# Designing a minibinder against the Spo0A C-terminal domain

The target is a bacterial protein containing the C-terminal domain of the sporulation initiation factor Spo0A. The site of interest is a mostly helical surface, rich in arginine and other polar residues.

Target sequence: MQMDYLECMTAGKRESRLCGGMRGNDMTENGNASSMERYVSEFMLELGVPAHLRGYYYLREAIVLTALDMELVGSVTKLLYPNIAKNNHTNIQRVERAIRNAIEVSWERGNPAVFEDLFGYSAASGAVRPTNSEYIARIADRIRMEG

Starting binder, 94 residues: MSAEEEARELLIAASRNISEARSAEEKQERIEFAADVLIRAARNSRQLSEREAEDLIMALLQEMARDAVEDEAPKEARLVRELIRAYAERVRRQ

The predicted pose of the binder on its target:
């Protein structure tokens, strides 16, 4: 119920640039994770995460997994990263570092207004870059709430 | 937890700590601290001989450097190479 409701955000606030892809097909045919990935990708694009980085895909997966189970971000090294590393045939060290690099680029290049809207702060306001877990949890929480 | 898993967790903490430095002086201090922690971990390994633990940590550092290049993370690659140098110096000490 929760994930289907979240993916029915075709009535997303005022601007619904992605509504066309969320009709009945998104509710049942390809599963919630596929629709959620497209939605998370839109957030990541607005935050300036370059899609060519390996960390982009690890970060997207981290956000999706955390949106489905917020407990994972409570222990990223013990819970979240091992799942991503296993799924991608790599190690937790590479996952952590690639995600940190992606977030660093996002922080340096991303639109401050989007950061202010999502986090309440930005590099332009003099704030410190969020940690991996903070960045992941904030986006995942937004997705769960805006469903 | 295996010796490799323990070493990888230490390396995550070390690289993250170094990446947060705000000046060249602070970065160098954090690199030296990380190298000290790593060599101490090698000497205190419960599962491997000191030499085996030293070699494991060096192999993981070299893997990290290669992966950072492949991942298009040049700041991280430079960080890891500097840590390798500091760690290797400690391995060579008495």
């Amino acid at each position: 119920m929760q994930m289907d409701y979240l993916e029915c955000m075709t009535a997303g606030k005022r601007e619904s640039r992605l509504c066309g892809g969320m009709r009945g097909n998104d509710m049942t045919e390809n599963g919630n994770a596929s629709s959620m990935e497209r939605y998370v990708s839109e957030f990541m694009l607005e935050l300036g995460v370059p899609a060519h980085l390996r960390g982009y895909y690890y970060l997207r997966e981290a956000i999706v997994l955390t949106a489905l189970d917020m407990e994972l971000v409570g222990s990223v090294t013990k819970l979240l990263y091992p799942n991503i590393a296993k799924n991608n045939h790599t190690n937790i060290q590479r996952v952590e570092r690639a995600i940190r690099n992606a977030i660093e680029v996002s922080w340096e290049r991303g639109n401050p207004a989007v950061f202010e809207d999502l986090f309440g702060y930005s590099a332009a306001s003099g704030a410190v870059r969020p940690t991996n877990s903070e960045y992941i949890a904030r986006i995942a929480d937004r997705i769960r709430m805006e469903g | 937890m295996s010796a490799e898993e323990e070493a990888r967790e230490l390396l995550i903490a070390a690289s993250r700590n170094i990446s947060e430095a705000r000046s060249a002086e602070e970065k160098q201090e954090r690199i030296e601290f990380a190298a000290d922690v790593l060599i101490r971990a090698a000497r205190n390994s419960r599962q491997l001989s000191e030499r085996e633990a030293e070699d494991l940590i060096m192999a993981l550092l070299q893997e990290m450097a290669r992966d950072a290049v492949e991942d298009e993370a040049p700041k991280e690659a430079r960080l890891v190479r500097e840590l390798i140098r500091a760690y290797a110096e400690r391995v060579r000490r008495q």

At the start, binder helix 1 lies against target Thr77, Lys78, Ile92 and Gln93, among others. Helix 3 reaches target Arg54 and Arg94, while the following loop and helix 4 meet target Arg97, Arg100 and Asn101. All structures and outcomes here are computed, not measured. Each trial mutates the working design, meaning the best one so far, and is compared with it.

## Trial 1

Q: What happens when binder Glu63 goes to Ser and Asp71 to Tyr, both in helix 3?

A: The predicted effect is strongly negative. Asp71 forms salt bridges with target Arg54 and Arg94, whereas Tyr71 rests on target Gly21 in a different binding pose. Ser63 also loses the glutamate's faint contact with target Asn91 and Gln93. Removing acids near a basic surface is a plausible cause, but the two mutations cannot be judged separately. Neither is kept.

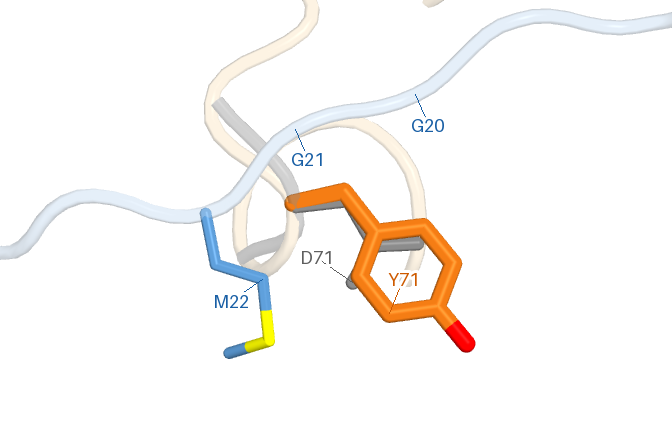
Asp71 to Tyr, with the old binder overlaid on the new pose: the old side chain is gray, the new one orange, and target Gly20, Gly21 and Met22 blue. Each close-up shows one of several predicted models, with close polar atoms joined by dashes; the description keeps to bonds found in a majority of the models.

## Trial 2

Q: How does the binder fare with Asp71 to Glu in helix 3 and Glu76 to Gln in helix 4?

A: The pair has a large negative predicted effect and is dropped. In the working design, Asp71 pairs with target Arg54 and Arg94, and Glu76 with target Arg100. The variant cannot be placed reliably on the target, so the longer acid at 71, the lost charge at 76, or both could be responsible.

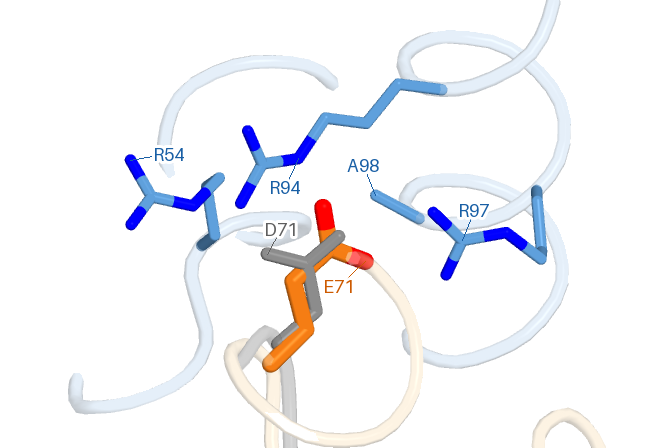
Asp71 to Glu, overlaid on the earlier pose, with target Arg54, Arg94, Arg97 and Ala98.

## Trial 3

Q: What follows from Met1 to Pro at the binder's N-terminus, together with Ala73 to Met in the loop after helix 3?

A: The predicted effect is positive, and both mutations enter the working design. Ala73 touches target Asn101, while Met73 also reaches target Arg97. Pro1 gives up a marginal contact with target Lys78. The pose shifts, bringing new helix 1 packing but costing, among other contacts, the salt bridge from binder Glu70 to target Arg54. Methionine's reach may explain the gain, though neither mutation is tested alone.

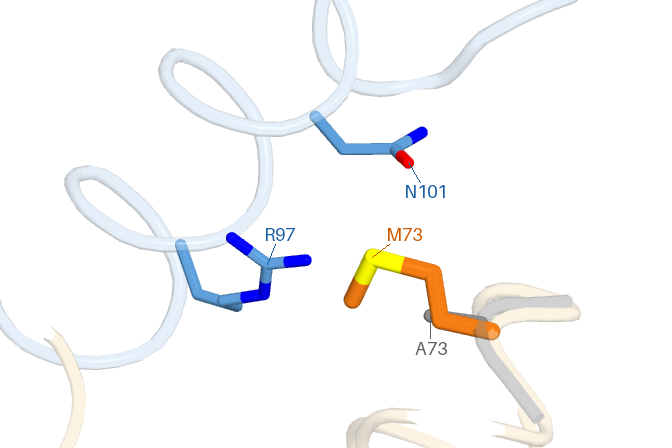
Ala73 to Met beside target Arg97 and Asn101, with the old binder overlaid on the new pose.

## Trial 4

Q: What does Glu63 to Arg do in binder helix 3?

A: Its predicted effect is strongly negative, so Glu63 stays. The glutamate hydrogen-bonds to target Asn91, whereas arginine puts a positive charge near target Arg94. The binder shifts and picks up contacts with target Cys8 and Met9, outside the site. Losing the acid probably hurts, and repulsion may add to the cost.

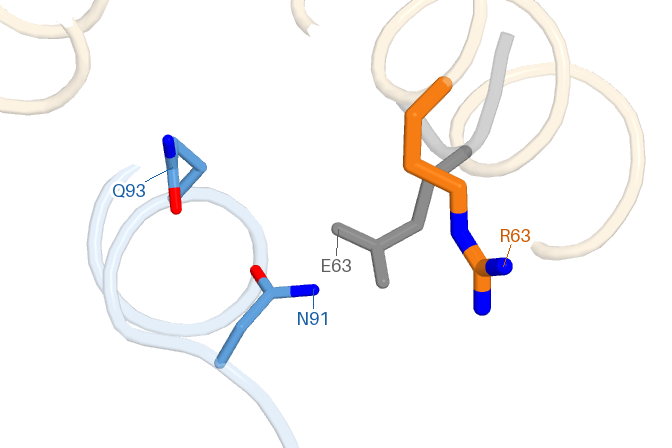
Glu63 to Arg, with target Asn91 and Gln93.

## Trial 5

Q: Glu76 to Asp shortens an acid in binder helix 4 by one carbon. What is the result?

A: The mutation has a positive predicted effect and is carried forward. Glu76 packs against target Arg97 and pairs with its charge. Asp76 keeps the packing, moves the salt bridge to target Arg100 and hydrogen-bonds to target Asn101. As the pose adjusts, binder Ser19 settles against Arg100 and binder Ser15 loses its hydrogen bond there. The shorter acid may let the whole binder seat better.

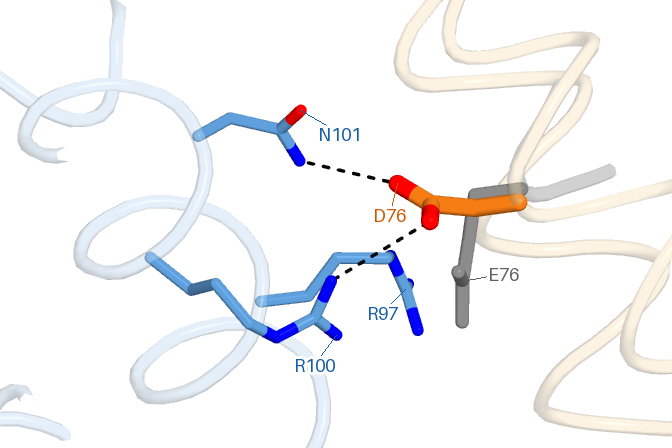
Glu76 to Asp among target Arg97, Arg100 and Asn101.

## Trial 6

Q: In binder helix 1, Glu9 to Phe trades a charge for an aromatic ring. How does the design respond?

A: The predicted effect is positive, and Phe9 joins the working design. The salt bridge to target Lys78 disappears, but the ring still lies against target Thr77 and Lys78 and now reaches Ile92. Binder Ile12 also gains contact with target Thr77. This patch seems to reward nonpolar packing more than an ion pair, which must compete with water.

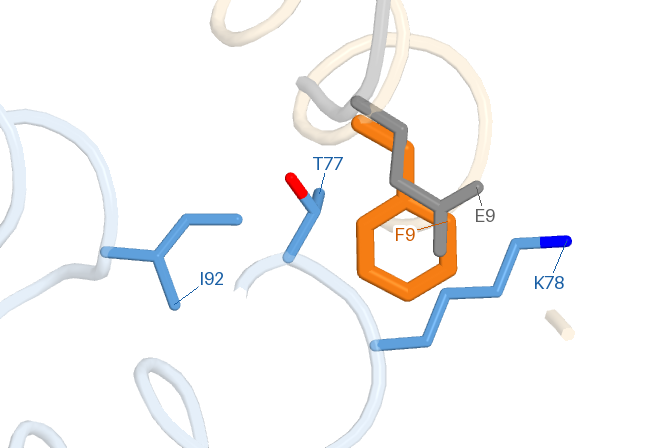
Glu9 to Phe, with target Thr77, Lys78 and Ile92.

## Trial 7

Q: What comes of Asp67 to Asn, an acid-to-amide swap in binder helix 3?

A: A large negative effect is predicted, and Asp67 remains. The aspartate hydrogen-bonds to target Asn91 and makes a salt bridge with target Arg94. With asparagine, no dependable binding pose emerges. Since the two side chains are nearly the same size, charge is probably what matters.

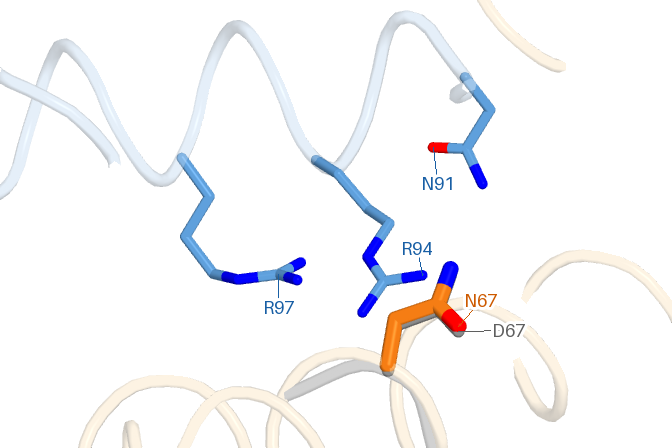
Asp67 to Asn, overlaid on the earlier pose, with target Asn91, Arg94 and Arg97.

## Trial 8

Q: How does Glu70 to Arg, also in binder helix 3, turn out?

A: The predicted effect is strongly negative, and the mutation is discarded. Glu70 forms a salt bridge with target Arg94, while the variant's position on the target is uncertain. An arginine here would presumably turn attraction into repulsion.

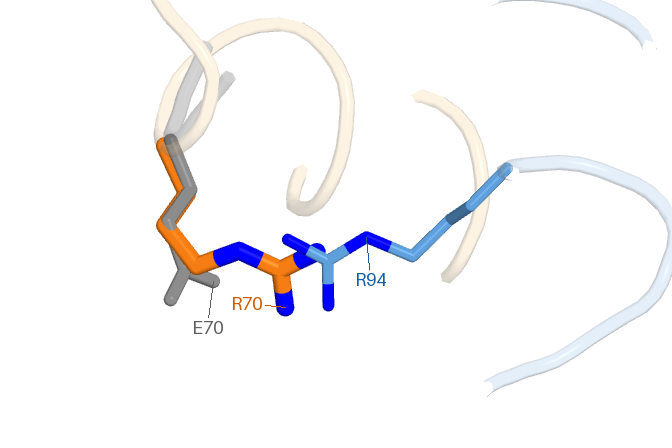
Glu70 to Arg, overlaid on the earlier pose, with target Arg94.

## Trial 9

Q: Ile12 to Val removes one carbon from a side chain in binder helix 1. What follows?

A: The predicted effect is roughly neutral, so the working design keeps Ile12. Both residues nestle against target Thr77, Ile92, Gln93 and Glu96, and valine also meets target Tyr81. The smaller side chain, branched at the beta carbon like isoleucine, appears to do the same job.

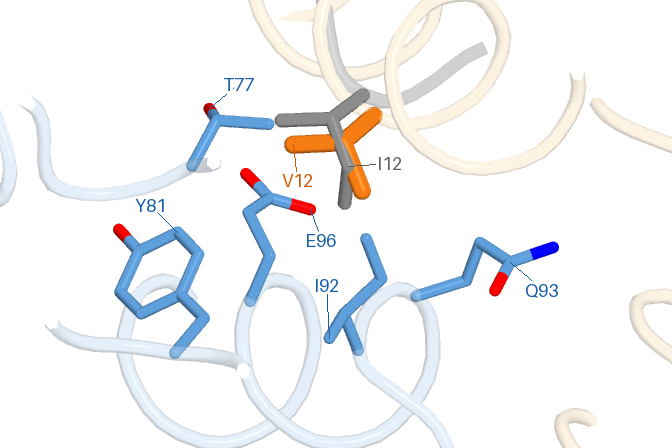
Ile12 to Val among target Thr77, Tyr81, Ile92, Gln93 and Glu96.

## Trial 10

Q: With Phe9 now in the binder, what does Asp76 to Glu do in helix 4?

A: It has a strongly negative predicted effect, and Asp76 stays. Either acid lies against target Arg97 and pairs with target Arg100, so their own contacts do not explain the gap. Elsewhere, binder Ser19 loses its packing on Arg100 and binder Met73 leaves target Ala98, while binder Ser15 regains its hydrogen bond to Arg100. As in trial 5, side-chain length may affect how the rest of the binder sits.

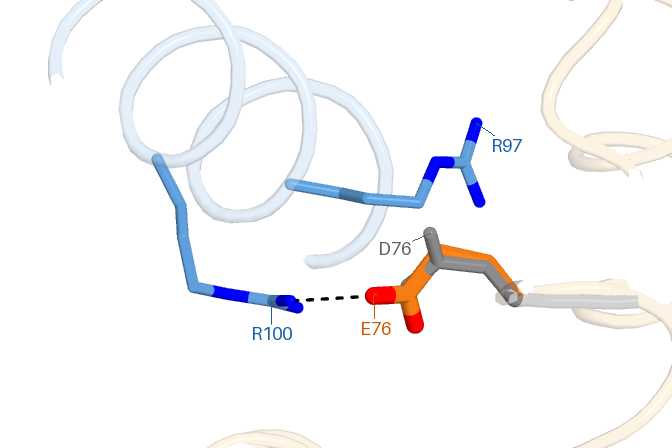
Asp76 to Glu beside target Arg97 and Arg100, with the old binder overlaid on the new pose.

## Trial 11

Q: What is the outcome of Arg8 to Lys in binder helix 1?

A: The predicted effect is negative and large, so Arg8 is retained. Lysine preserves the packing and the backbone hydrogen bond with target Gln93, but loses arginine's additional hydrogen bond to that residue and its contact with target Ile92. Arginine's reach and guanidinium group seem to supply something that positive charge alone does not.

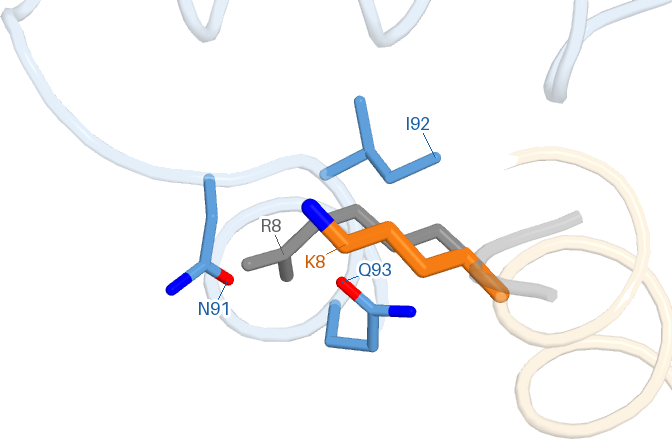
Arg8 to Lys, with target Asn91, Ile92 and Gln93.

## Trial 12

Q: What happens with Glu63 to Ala in binder helix 3?

A: The predicted effect is strongly negative, leaving the working design unchanged. Glu63 now only grazes target Asn91, and alanine makes no lasting contact, a difference too small to explain the result. Binder Phe9 and Leu10 also gain contacts near the target's N-terminus. Serine in trial 1, arginine and alanine all remove the acid, so its charge may help orient the binder on this basic surface.

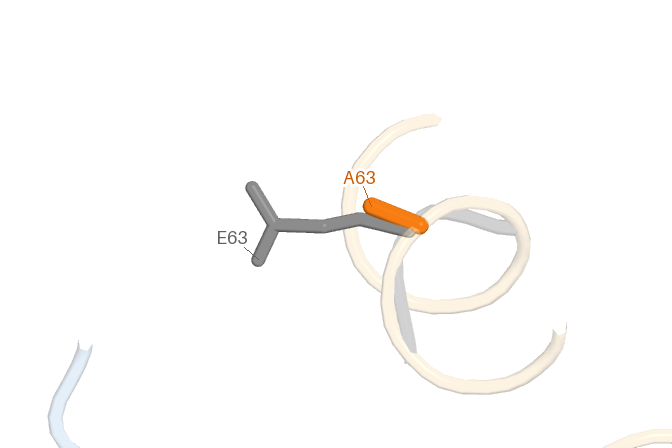
Glu63 to Ala, with the old binder overlaid on the new pose and no target residue near enough to draw.

## Trial 13

Q: Ala68 to Ser adds a hydroxyl to binder helix 3. How does it fare?

A: A strongly negative predicted effect rules it out. Ala68 only brushes target Arg97, and the variant has no reliable pose, so contacts offer little explanation. Serine is more polar and less favorable in helices than alanine, and might disturb the segment carrying binder Asp67, Glu70 and Asp71.

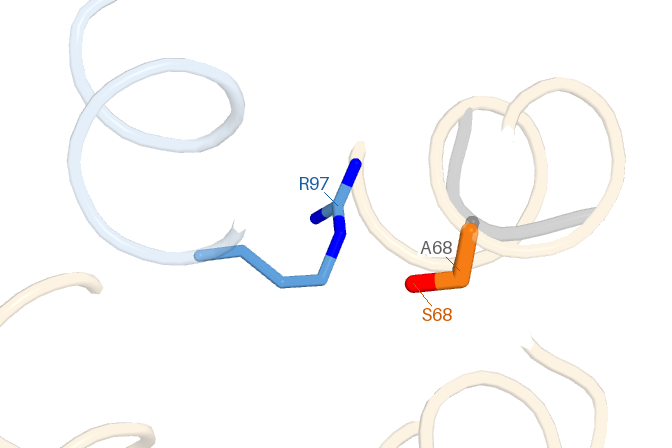
Ala68 to Ser, overlaid on the earlier pose, with target Arg97.

## Trial 14

Q: What does Ile12 to Leu, a swap between isomers, do in binder helix 1?

A: The predicted effect is negative, and Ile12 stays. Leucine still meets target Thr77, Ile92 and Glu96 but loses Gln93. Because valine keeps that contact and is tolerated, branching close to the backbone seems to matter more here than volume.

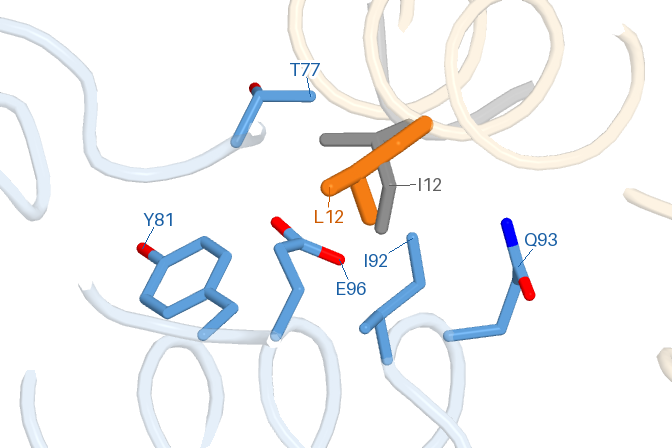
Ile12 to Leu among target Thr77, Tyr81, Ile92, Gln93 and Glu96.

## Trial 15

Q: How does the design respond to Asp67 to Met in binder helix 3?

A: The mutation is rejected, with a strongly negative predicted effect. Methionine cannot reproduce the aspartate's hydrogen bond to target Asn91 or its salt bridge with target Arg94, and the variant cannot be positioned with confidence. Together with the asparagine result, this suggests a need for negative charge.

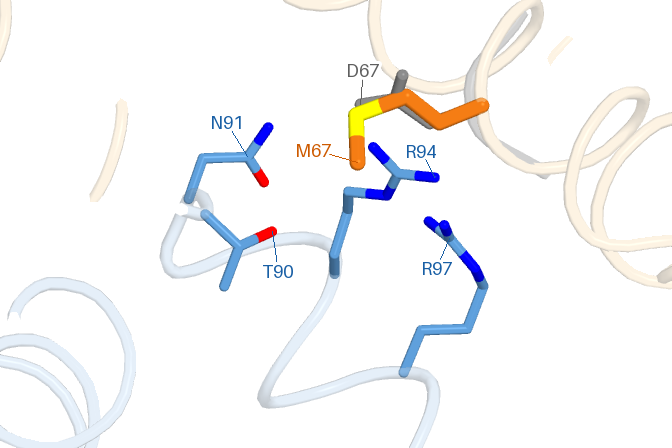
Asp67 to Met, overlaid on the earlier pose, with target Thr90, Asn91, Arg94 and Arg97.

## Trial 16

Q: What results from Arg16 to Gln in binder helix 1?

A: The predicted effect is about neutral, and Arg16 is kept. Arginine skims target Thr77, while glutamine makes similarly faint contact with target Thr77, Tyr81 and Glu96. The position probably lies at the rim of the interface, where neither side chain contributes much.

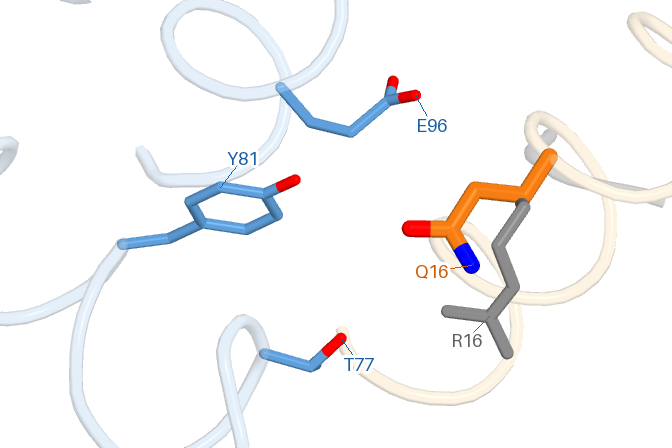
Arg16 to Gln, with target Thr77, Tyr81 and Glu96.

## The final design

The best design is the one from trial 6, carrying Met1 to Pro, Glu9 to Phe, Ala73 to Met and Glu76 to Asp. Their combined predicted effect relative to the start is strongly positive, and the interface is modelled with confidence.

Final sequence: PSAEEEARFLLIAASRNISEARSAEEKQERIEFAADVLIRAARNSRQLSEREAEDLIMALLQEMARDAVEDEMPKDARLVRELIRAYAERVRRQ

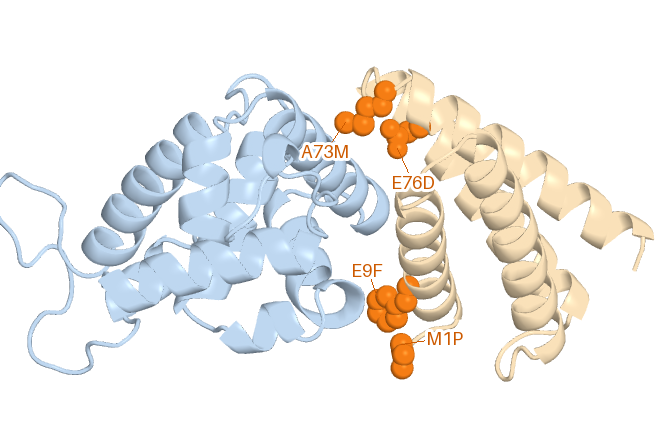
The whole final complex, with the target pale blue, the binder pale orange and the side chains that differ from the start as orange spheres.

## What this target wants from a binder

The predictions favor an acidic face on binder helix 3. Asp67, Glu70 and Asp71 converge on target Arg94, and Asp71 also pairs with target Arg54 and Arg97, although it is never mutated alone. Binder Glu63 is preferred despite its slight contact. In helix 4, the short acid Asp76 is favored over glutamate opposite target Arg100.

On binder helix 1, the predictions favor packing and shape: phenylalanine at 9 against target Thr77, Lys78 and Ile92, beta-branched isoleucine or valine at 12, and arginine at 8 to hydrogen-bond with target Gln93. Binder Met73 covers target Arg97, Ala98 and Asn101, though its benefit is not separated from that of Pro1.

The binder changes to avoid are removing or reversing the helix 3 charges and putting serine at 68. Seemingly conservative swaps also deserve caution, since lysine at 8, leucine at 12, asparagine at 67 and glutamate at 76 all worsen predicted binding.